The target is an AAA-ATPase-like domain-containing protein from Muribaculaceae, possibly a single domain of it: MEKSFDRLEYLLSEELFFLRPGFSTAMLCREAGGREEDFDDYLMRNFGITLRDMVLLYAETYFRGVLDGK

The starting binder is a nanobody of 116 residues: QVQLQESGGGLVQPGGSLRLSCAASGDISGFLIVGWYRQSPGKQRELVATIYLNGSTYHVYSVKGRFTISRENAKNAWYLQMNSLKPEDTGVYYCHAFLLRSRISWGQGTQVTVSS

Predicted complex (target, then binder):
């Protein structure tokens, strides 16, 4: 799971995967090489956050930067 | 490398209060997730509370209503206010930070002992 999480985090942080047309959490998990429920359990245990809310956190940070003219 | 240092632990009677502080060696305004974990004797390290960059928080069930996490970006610090302490809260408390790109930092730990 840790290696799959590193891949998932890279997709969110470096590739901005949430911007892709037709994006879904299922698509993200498939690209990261893991099951959505396993990622969700990992995130909740280690960070207290769902996968959906983790994705939203990355997206909010990105769009805040866009709105500020970056 | 960001370095984290806990403070504020100690010995306290049941029902008492402590306030833990985590000081970071650098700017924390971009830290996605910061939080507190604890390790009780004979148990694995467990999540206690987290606060996210967007200001929302999470507290595990066993501490909800008794502990409050907060974050002060201007002081490069976050805190855990612990009220109504119980003997089962005894353990080593670690501050934790998750940055971008899976970079994780841990503090050294501060002992909290709740005993008569």
């Amino acid at each position: 799971m840790e290696k799959s999480f590193d891949r998932l985090e890279y997709l969110l942080s470096e590739e901005l995967f949430f911007l892709r047309p037709g994006f879904s959490t299922a698509m993200l998990c498939r690209e990261a090489g893991g099951r959505e429920e396993d990622f969700d359990d990992y995130l909740m245990r280690n960070f207290g956050i769902t996968l959906r809310d983790m994705v939203l956190l990355y997206a909010e940070t990105y769009f805040r930067g866009v709105l500020d003219g970056k | 490398q960001v370095q984290l240092q806990e403070s504020g632990g100690g010995l306290v009677q049941p029902g008492g209060s402590l306030r833990l502080s985590c000081a970071a060696s650098g700017d924390i305004s971009g830290f996605l997730i910061v939080g507190w974990y604890r390790q009780s004797p004979g148990k694995q390290r467990e999540l206690v509370a987290t606060i996210y960059l967007n200001g929302s928080t999470y507290h595990v069930y066993s501490v909800k209503g008794r502990f409050t996490i907060s974050r002060e970006n201007a002081k490069n610090a976050w805190y855990l206010q612990m009220n109504s302490l119980k003997p089962e809260d005894t353990g080593v408390y670690y501050c934790h930070a998750f940055l971008l790109r899976s970079r994780i930092s841990w503090g050294q730990g501060t002992q909290v002992t709740v005993s008569s």

The site is mostly helical. Target Phe47 is surrounded by binder Ile33, Leu47, His96 and Phe98, while the binder's CDR2 meets target loop residues Gly48 and Ile49, and its CDR3 reaches target Glu9. Numbering runs sequentially along each chain and follows no antibody scheme.

Nothing here is measured in an experiment: structures and outcomes alike are computational predictions. Each mutant is made from, and compared with, the best design so far, called the working design.

True or false: F98S makes the nanobody a weaker binder of the target?

Result: True, it is predicted to be weaker. Binder Phe98, in CDR3, rests against target Phe5, Glu9, Phe47 and Met54, whereas serine only grazes Phe47. Binder Leu100 gains a contact with target Thr61, but that apparently cannot make up for the missing ring. Phe98 stays.

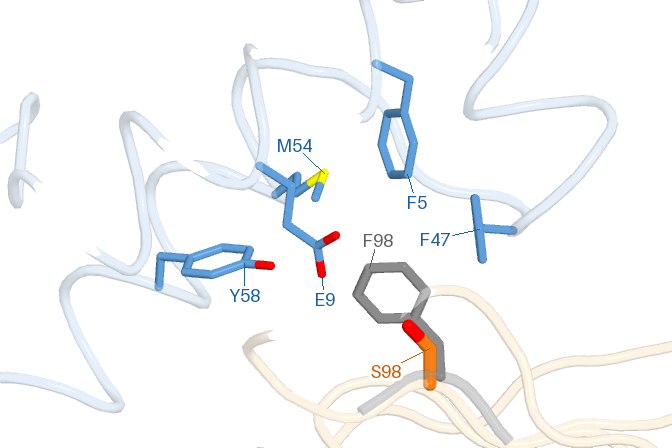
F98S is shown with target Phe5, Glu9, Phe47, Met54 and Tyr58, with the old side chain gray, the new one orange and target residues blue. In every panel, a dashed line is a polar contact in that particular model; the text goes by what most predictions agree on, which may be fewer bonds.

Suppose Y58L were present. Would this nanobody become a poorer binder?

Result: Yes, a far poorer one by prediction. Binder Tyr58, in CDR2, lies against target Met44 and Gly48. With leucine there, the binder cannot be placed reliably on the target. A flat ring may cover this surface in a way that a shorter, branched side chain cannot. The swap is dropped.

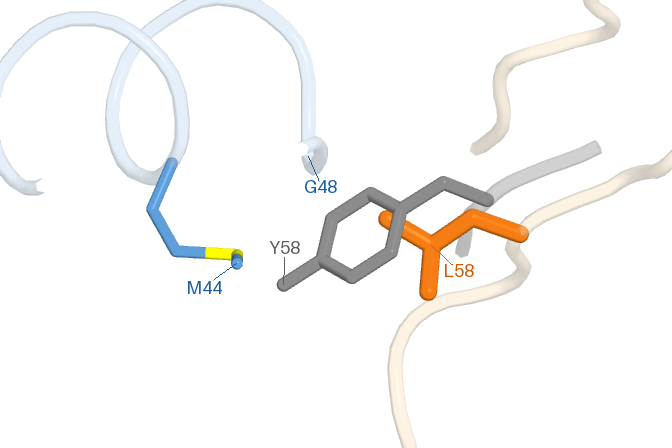
Y58L is shown beside target Met44 and Gly48.

Which tag fits R101S+S102G: better, worse or tie?

Result: Worse, in predicted binding. Binder Arg101 and Ser102 both make backbone hydrogen bonds to target Glu9, and the arginine forms a salt bridge with target Glu14. Their replacements merely brush target Ser13 and Glu9, respectively. New packing of binder Tyr37 on target Asn46, and binder Leu100 on target Thr61, does not compensate. The lost polar bonds may explain the decline, and neither swap is kept.

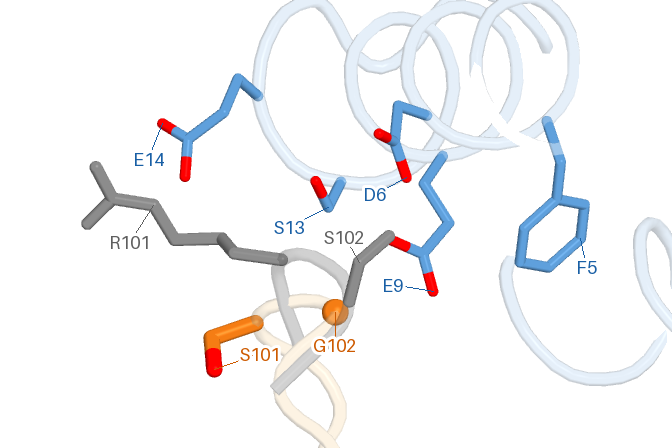
R101S+S102G is shown with target Phe5, Asp6, Glu9, Ser13 and Glu14.

Suppose L32V+Y52E were swapped in. Would that be an upgrade for binding?

Result: No, a large predicted downgrade. Binder Leu32 touches target Tyr58, while binder Tyr52 covers target Ile49 and Leu57 and hydrogen-bonds to the backbone of target Phe47 and Gly48. The mutant has no dependable bound arrangement and is discarded. A charge beside those nonpolar residues is plausibly costly, though the smaller valine could also contribute.

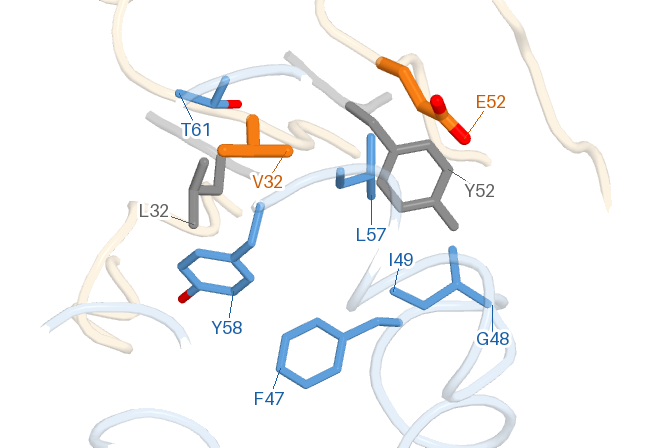
L32V+Y52E is shown with target Phe47, Gly48, Ile49, Leu57, Tyr58 and Thr61.

Does binding rise after F98M+R101S?

Result: No, computed binding stays about flat. Binder Met98 keeps the ring's contacts with target Phe5, Phe47 and Met54, though not Glu9, and binder Ile33 picks up target Ile49. Binder Ser101 gives up the hydrogen bond to target Glu9 and the salt bridge to Glu14. This suggests that a long nonpolar side chain can serve at 98 and that the bridge is dispensable. The working design is unchanged.

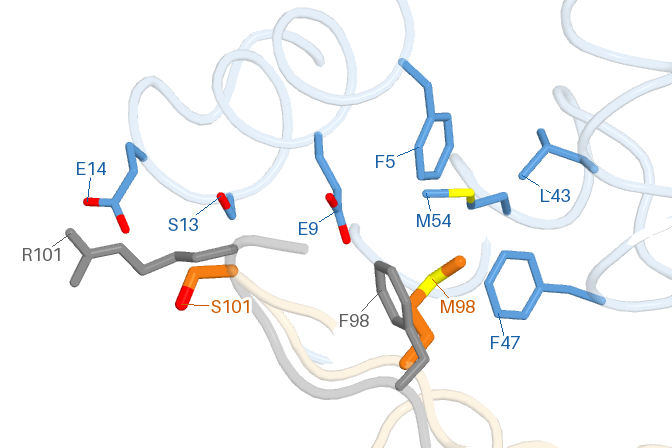
F98M+R101S is shown with target residues including Phe5, Glu9, Glu14, Phe47 and Met54.

True or false: T50Y weakens binding?

Result: True, and the predicted loss is large. Binder Thr50, in CDR2, hydrogen-bonds to the backbone of target Phe47. With tyrosine, no convincing complex emerges. A position so close to the target's main chain probably has no room for a ring, and threonine remains.

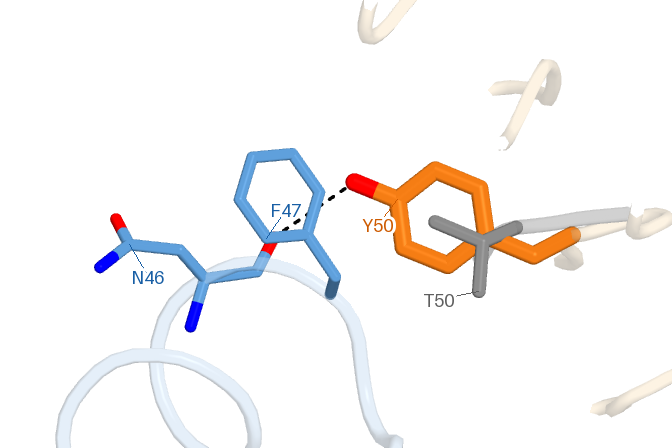
T50Y is shown next to target Asn46 and Phe47.

Suppose the binder carried I33T. Would it bind more poorly?

Result: Yes, it is expected to bind far more poorly. Binder Ile33, in CDR1, presses against target Phe47 and Met54, while the mutant's placement is uncertain. Threonine is similarly branched but smaller and polar, so it likely makes a poor partner for this oily patch. Ile33 is retained.

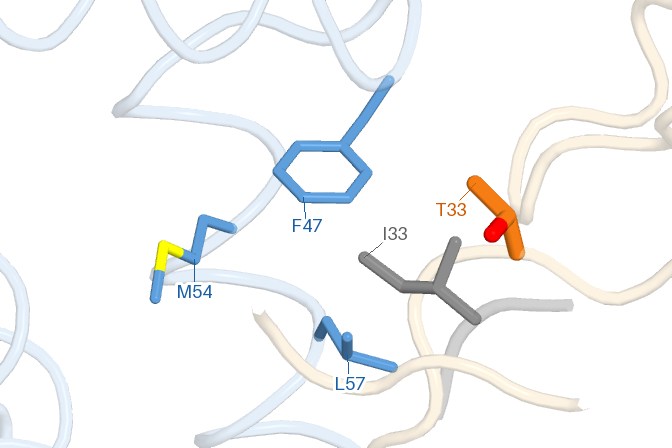
I33T is shown with target Phe47, Met54 and Leu57.

Better, worse or tie: how would you tag Y58V+R101Y?

Result: Worse, by a wide predicted margin. The swaps remove the binder ring that covers target Met44 and Gly48, and the charge that pairs with target Glu14. No trustworthy structure shows what replaces those contacts. Given Y58L, the lost ring is the likelier cause, but this pair does not isolate it. Both are set aside.

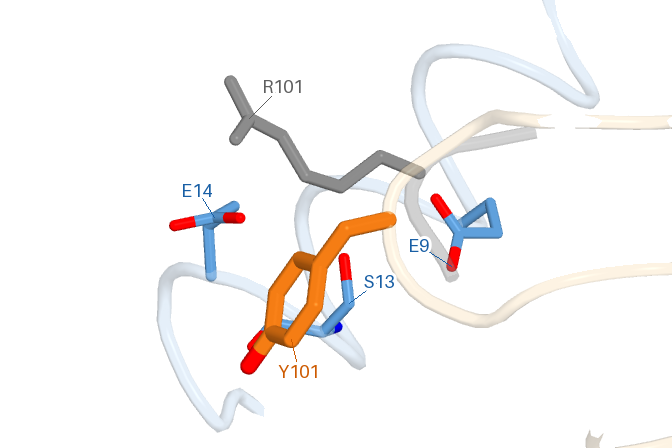
R101Y is shown with target Glu9, Ser13 and Glu14, with the mutant laid onto the earlier design's pose.

Suppose Y52F were swapped in. Would that be an upgrade?

Result: Yes, a predicted upgrade. Without the hydroxyl, binder residue 52 loses its hydrogen bonds to the backbone of target Phe47 and Gly48, yet its ring still sits on target Ile49 and Leu57. Burying a hydroxyl means stripping away its water, and perhaps those bonds do not repay that cost. Y52F joins the working design.

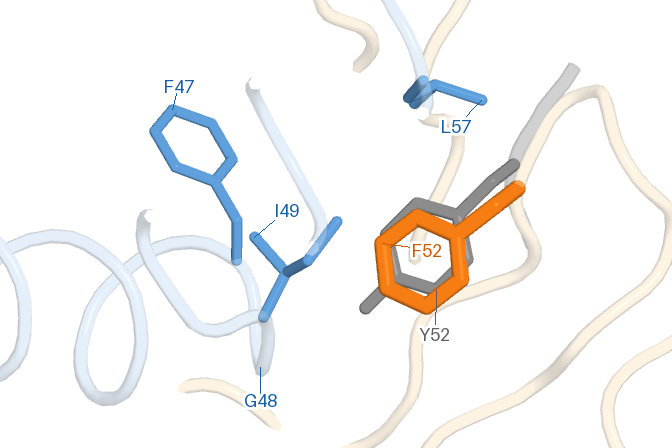
Y52F is shown with target Phe47, Gly48, Ile49 and Leu57.

Does binding rise after L32Y?

Result: No, modelled binding falls steeply. In the working design, binder Leu32 of CDR1 contacts target Leu57 and Tyr58. Tyrosine keeps both and adds target Thr61, so the contacts do not explain the fall. Touching more of the target is no guarantee of improvement, and Leu32 stays.

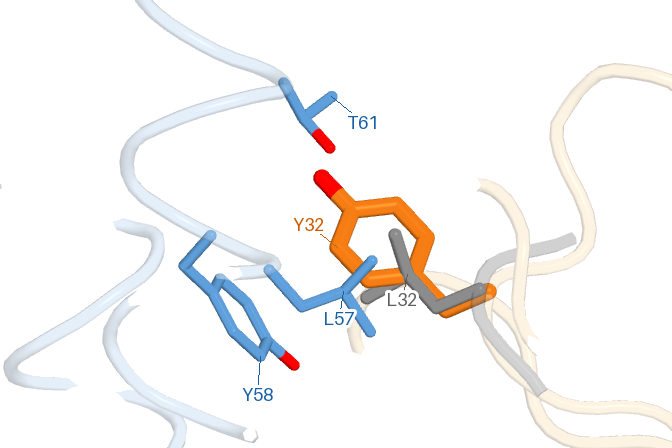
L32Y is shown beside target Leu57, Tyr58 and Thr61.

True or false: I33R makes a weaker binder?

Result: True, a much weaker one in the prediction. Arginine brings a long, charged side chain to the spot where binder Ile33 meets target Phe47 and Met54, and the binder finds no reliable seat. Together with I33T, this points to a need for a well-fitted nonpolar residue. The swap is rejected.

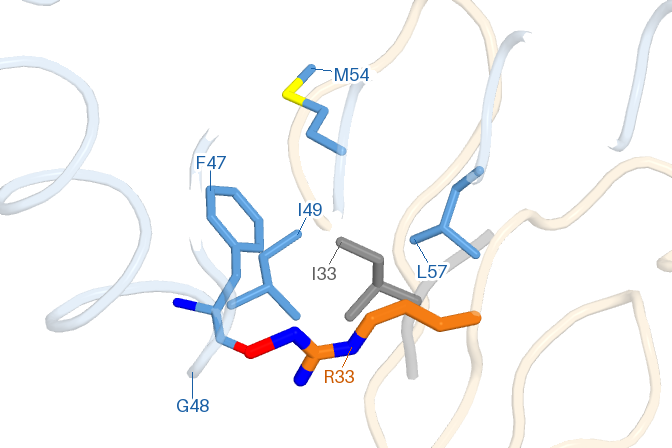
I33R is shown with target Phe47, Gly48, Ile49, Met54 and Leu57.

Suppose T50S+F98L were present. Would the binder be poorer for it?

Result: Yes, it is computed to be poorer. Binder Ser50 preserves the hydrogen bond to the backbone of target Phe47 but loses threonine's packing against that residue. Binder Leu98 holds target Phe5 and Phe47 while letting go of Glu9 and Met54. Either loss of packing could be responsible, and neither swap carries forward.

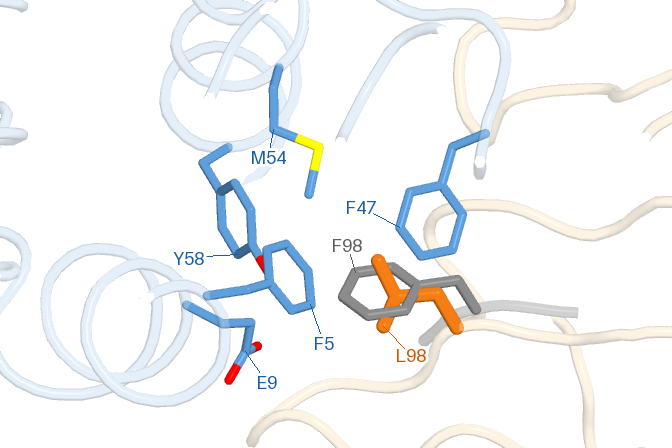
F98L is shown with target Phe5, Glu9, Phe47, Met54 and Tyr58.

Which tag belongs on S102T: better, worse or tie?

Result: A predicted tie. Binder Ser102 makes a backbone hydrogen bond to target Glu9, whereas threonine leans against that residue instead. One contact seems roughly to offset the other, and the working design keeps serine.

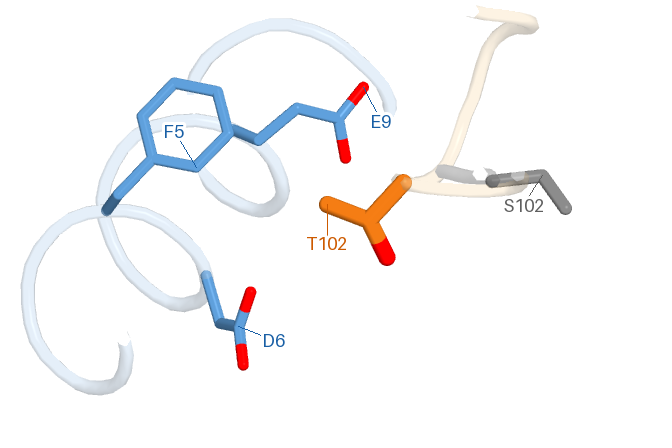
S102T is shown near target Phe5, Asp6 and Glu9.

Suppose Y58D+S102G were swapped in. Would binding get an upgrade?

Result: No, a severe downgrade is predicted. A short, charged side chain replaces the binder ring on target Met44 and Gly48, and glycine may loosen the binder backbone that bonds to target Glu9. The complex is too uncertain to read contacts from. The swaps cannot be separated, though each mutant lacking binder Tyr58 has fared similarly. Both are dropped.

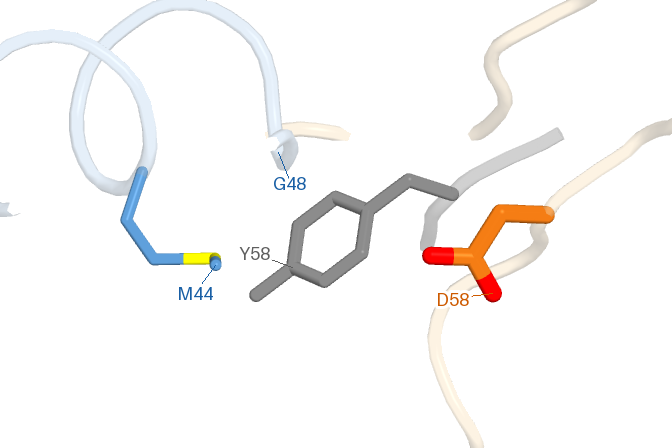
Y58D is shown beside target Met44 and Gly48.

Does binding rise after L100P+R101G?

Result: Yes, predicted binding rises sharply. Binder Leu100 rests on target Tyr58, whereas proline only skims target Glu9, Ser13 and Tyr58. Binder Gly101 retains the backbone hydrogen bond to target Glu9 but loses the packing and salt bridge with Glu14. These lighter contacts do not account for the gain. Rigid proline beside flexible glycine may favor a suitable CDR3 turn, though neither can be credited alone. Both enter the working design.

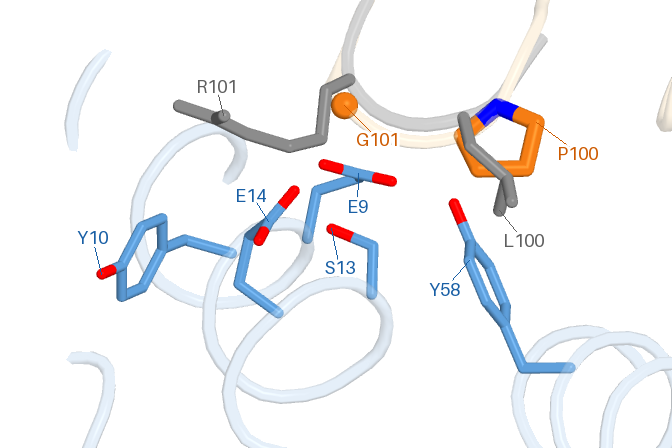
L100P+R101G is shown with target Glu9, Tyr10, Ser13, Glu14 and Tyr58.

True or false: N54S makes the nanobody a weaker binder?

Result: False; its predicted binding barely shifts. Binder Asn54, in CDR2, lies against target Leu57, while serine makes only glancing contact with target Leu57 and Glu60. Binder Leu32 also gains target Thr61, which may balance the change. Asn54 is kept.

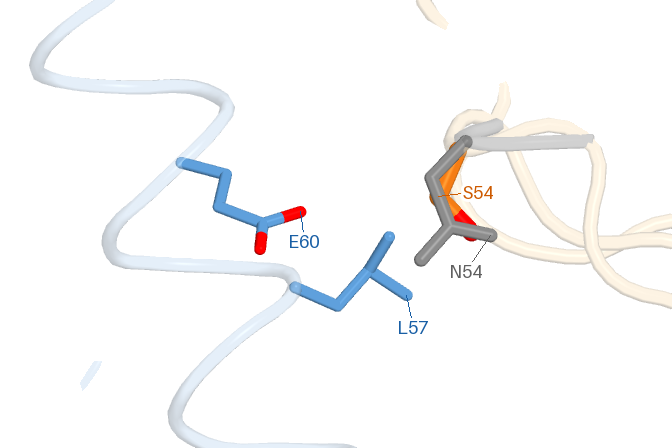
N54S is shown with target Leu57 and Glu60.

The best design overall carries Y52F+L100P+R101G, has a confidently modelled interface and is predicted to bind far better than the start: QVQLQESGGGLVQPGGSLRLSCAASGDISGFLIVGWYRQSPGKQRELVATIFLNGSTYHVYSVKGRFTISRENAKNAWYLQMNSLKPEDTGVYYCHAFLPGSRISWGQGTQVTVSS

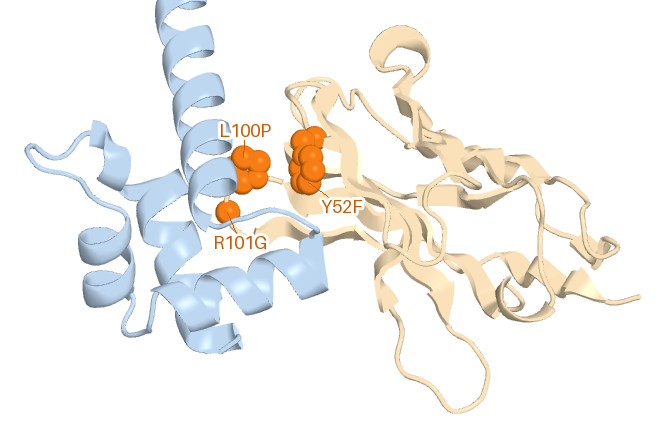
The whole final complex is shown with the target pale blue, the binder pale orange and the side chains that differ from the start as orange spheres.

So what does this target want from a binder? The predictions favor a closely fitted nonpolar surface around target Phe47, with isoleucine at binder position 33 and phenylalanine at 98, where methionine is tolerated alongside R101S. They favor compact threonine at binder position 50, bonded to the target's backbone, and leucine at 32. Binder Tyr37, Leu47 and His96 also contact this region, but are never varied.

In CDR2, the predictions favor aromatic rings: binder Phe52 over target Ile49 and Leu57, and binder Tyr58 over target Met44 and Gly48. In CDR3, they favor Pro100 and Gly101 together, with binder residues 101 and 102 making backbone hydrogen bonds to target Glu9. A salt bridge to target Glu14 appears unnecessary, and the binder tolerates serine at 54 or threonine at 102.

On the binder, the predictions argue against polar or charged residues at 33, serine at 98, tyrosine at 32 or 50, and losing the ring at 58. Glutamate at 52, glycine at 102, serine at 50 and leucine at 98 are also suspect, although each is seen only in company with another swap.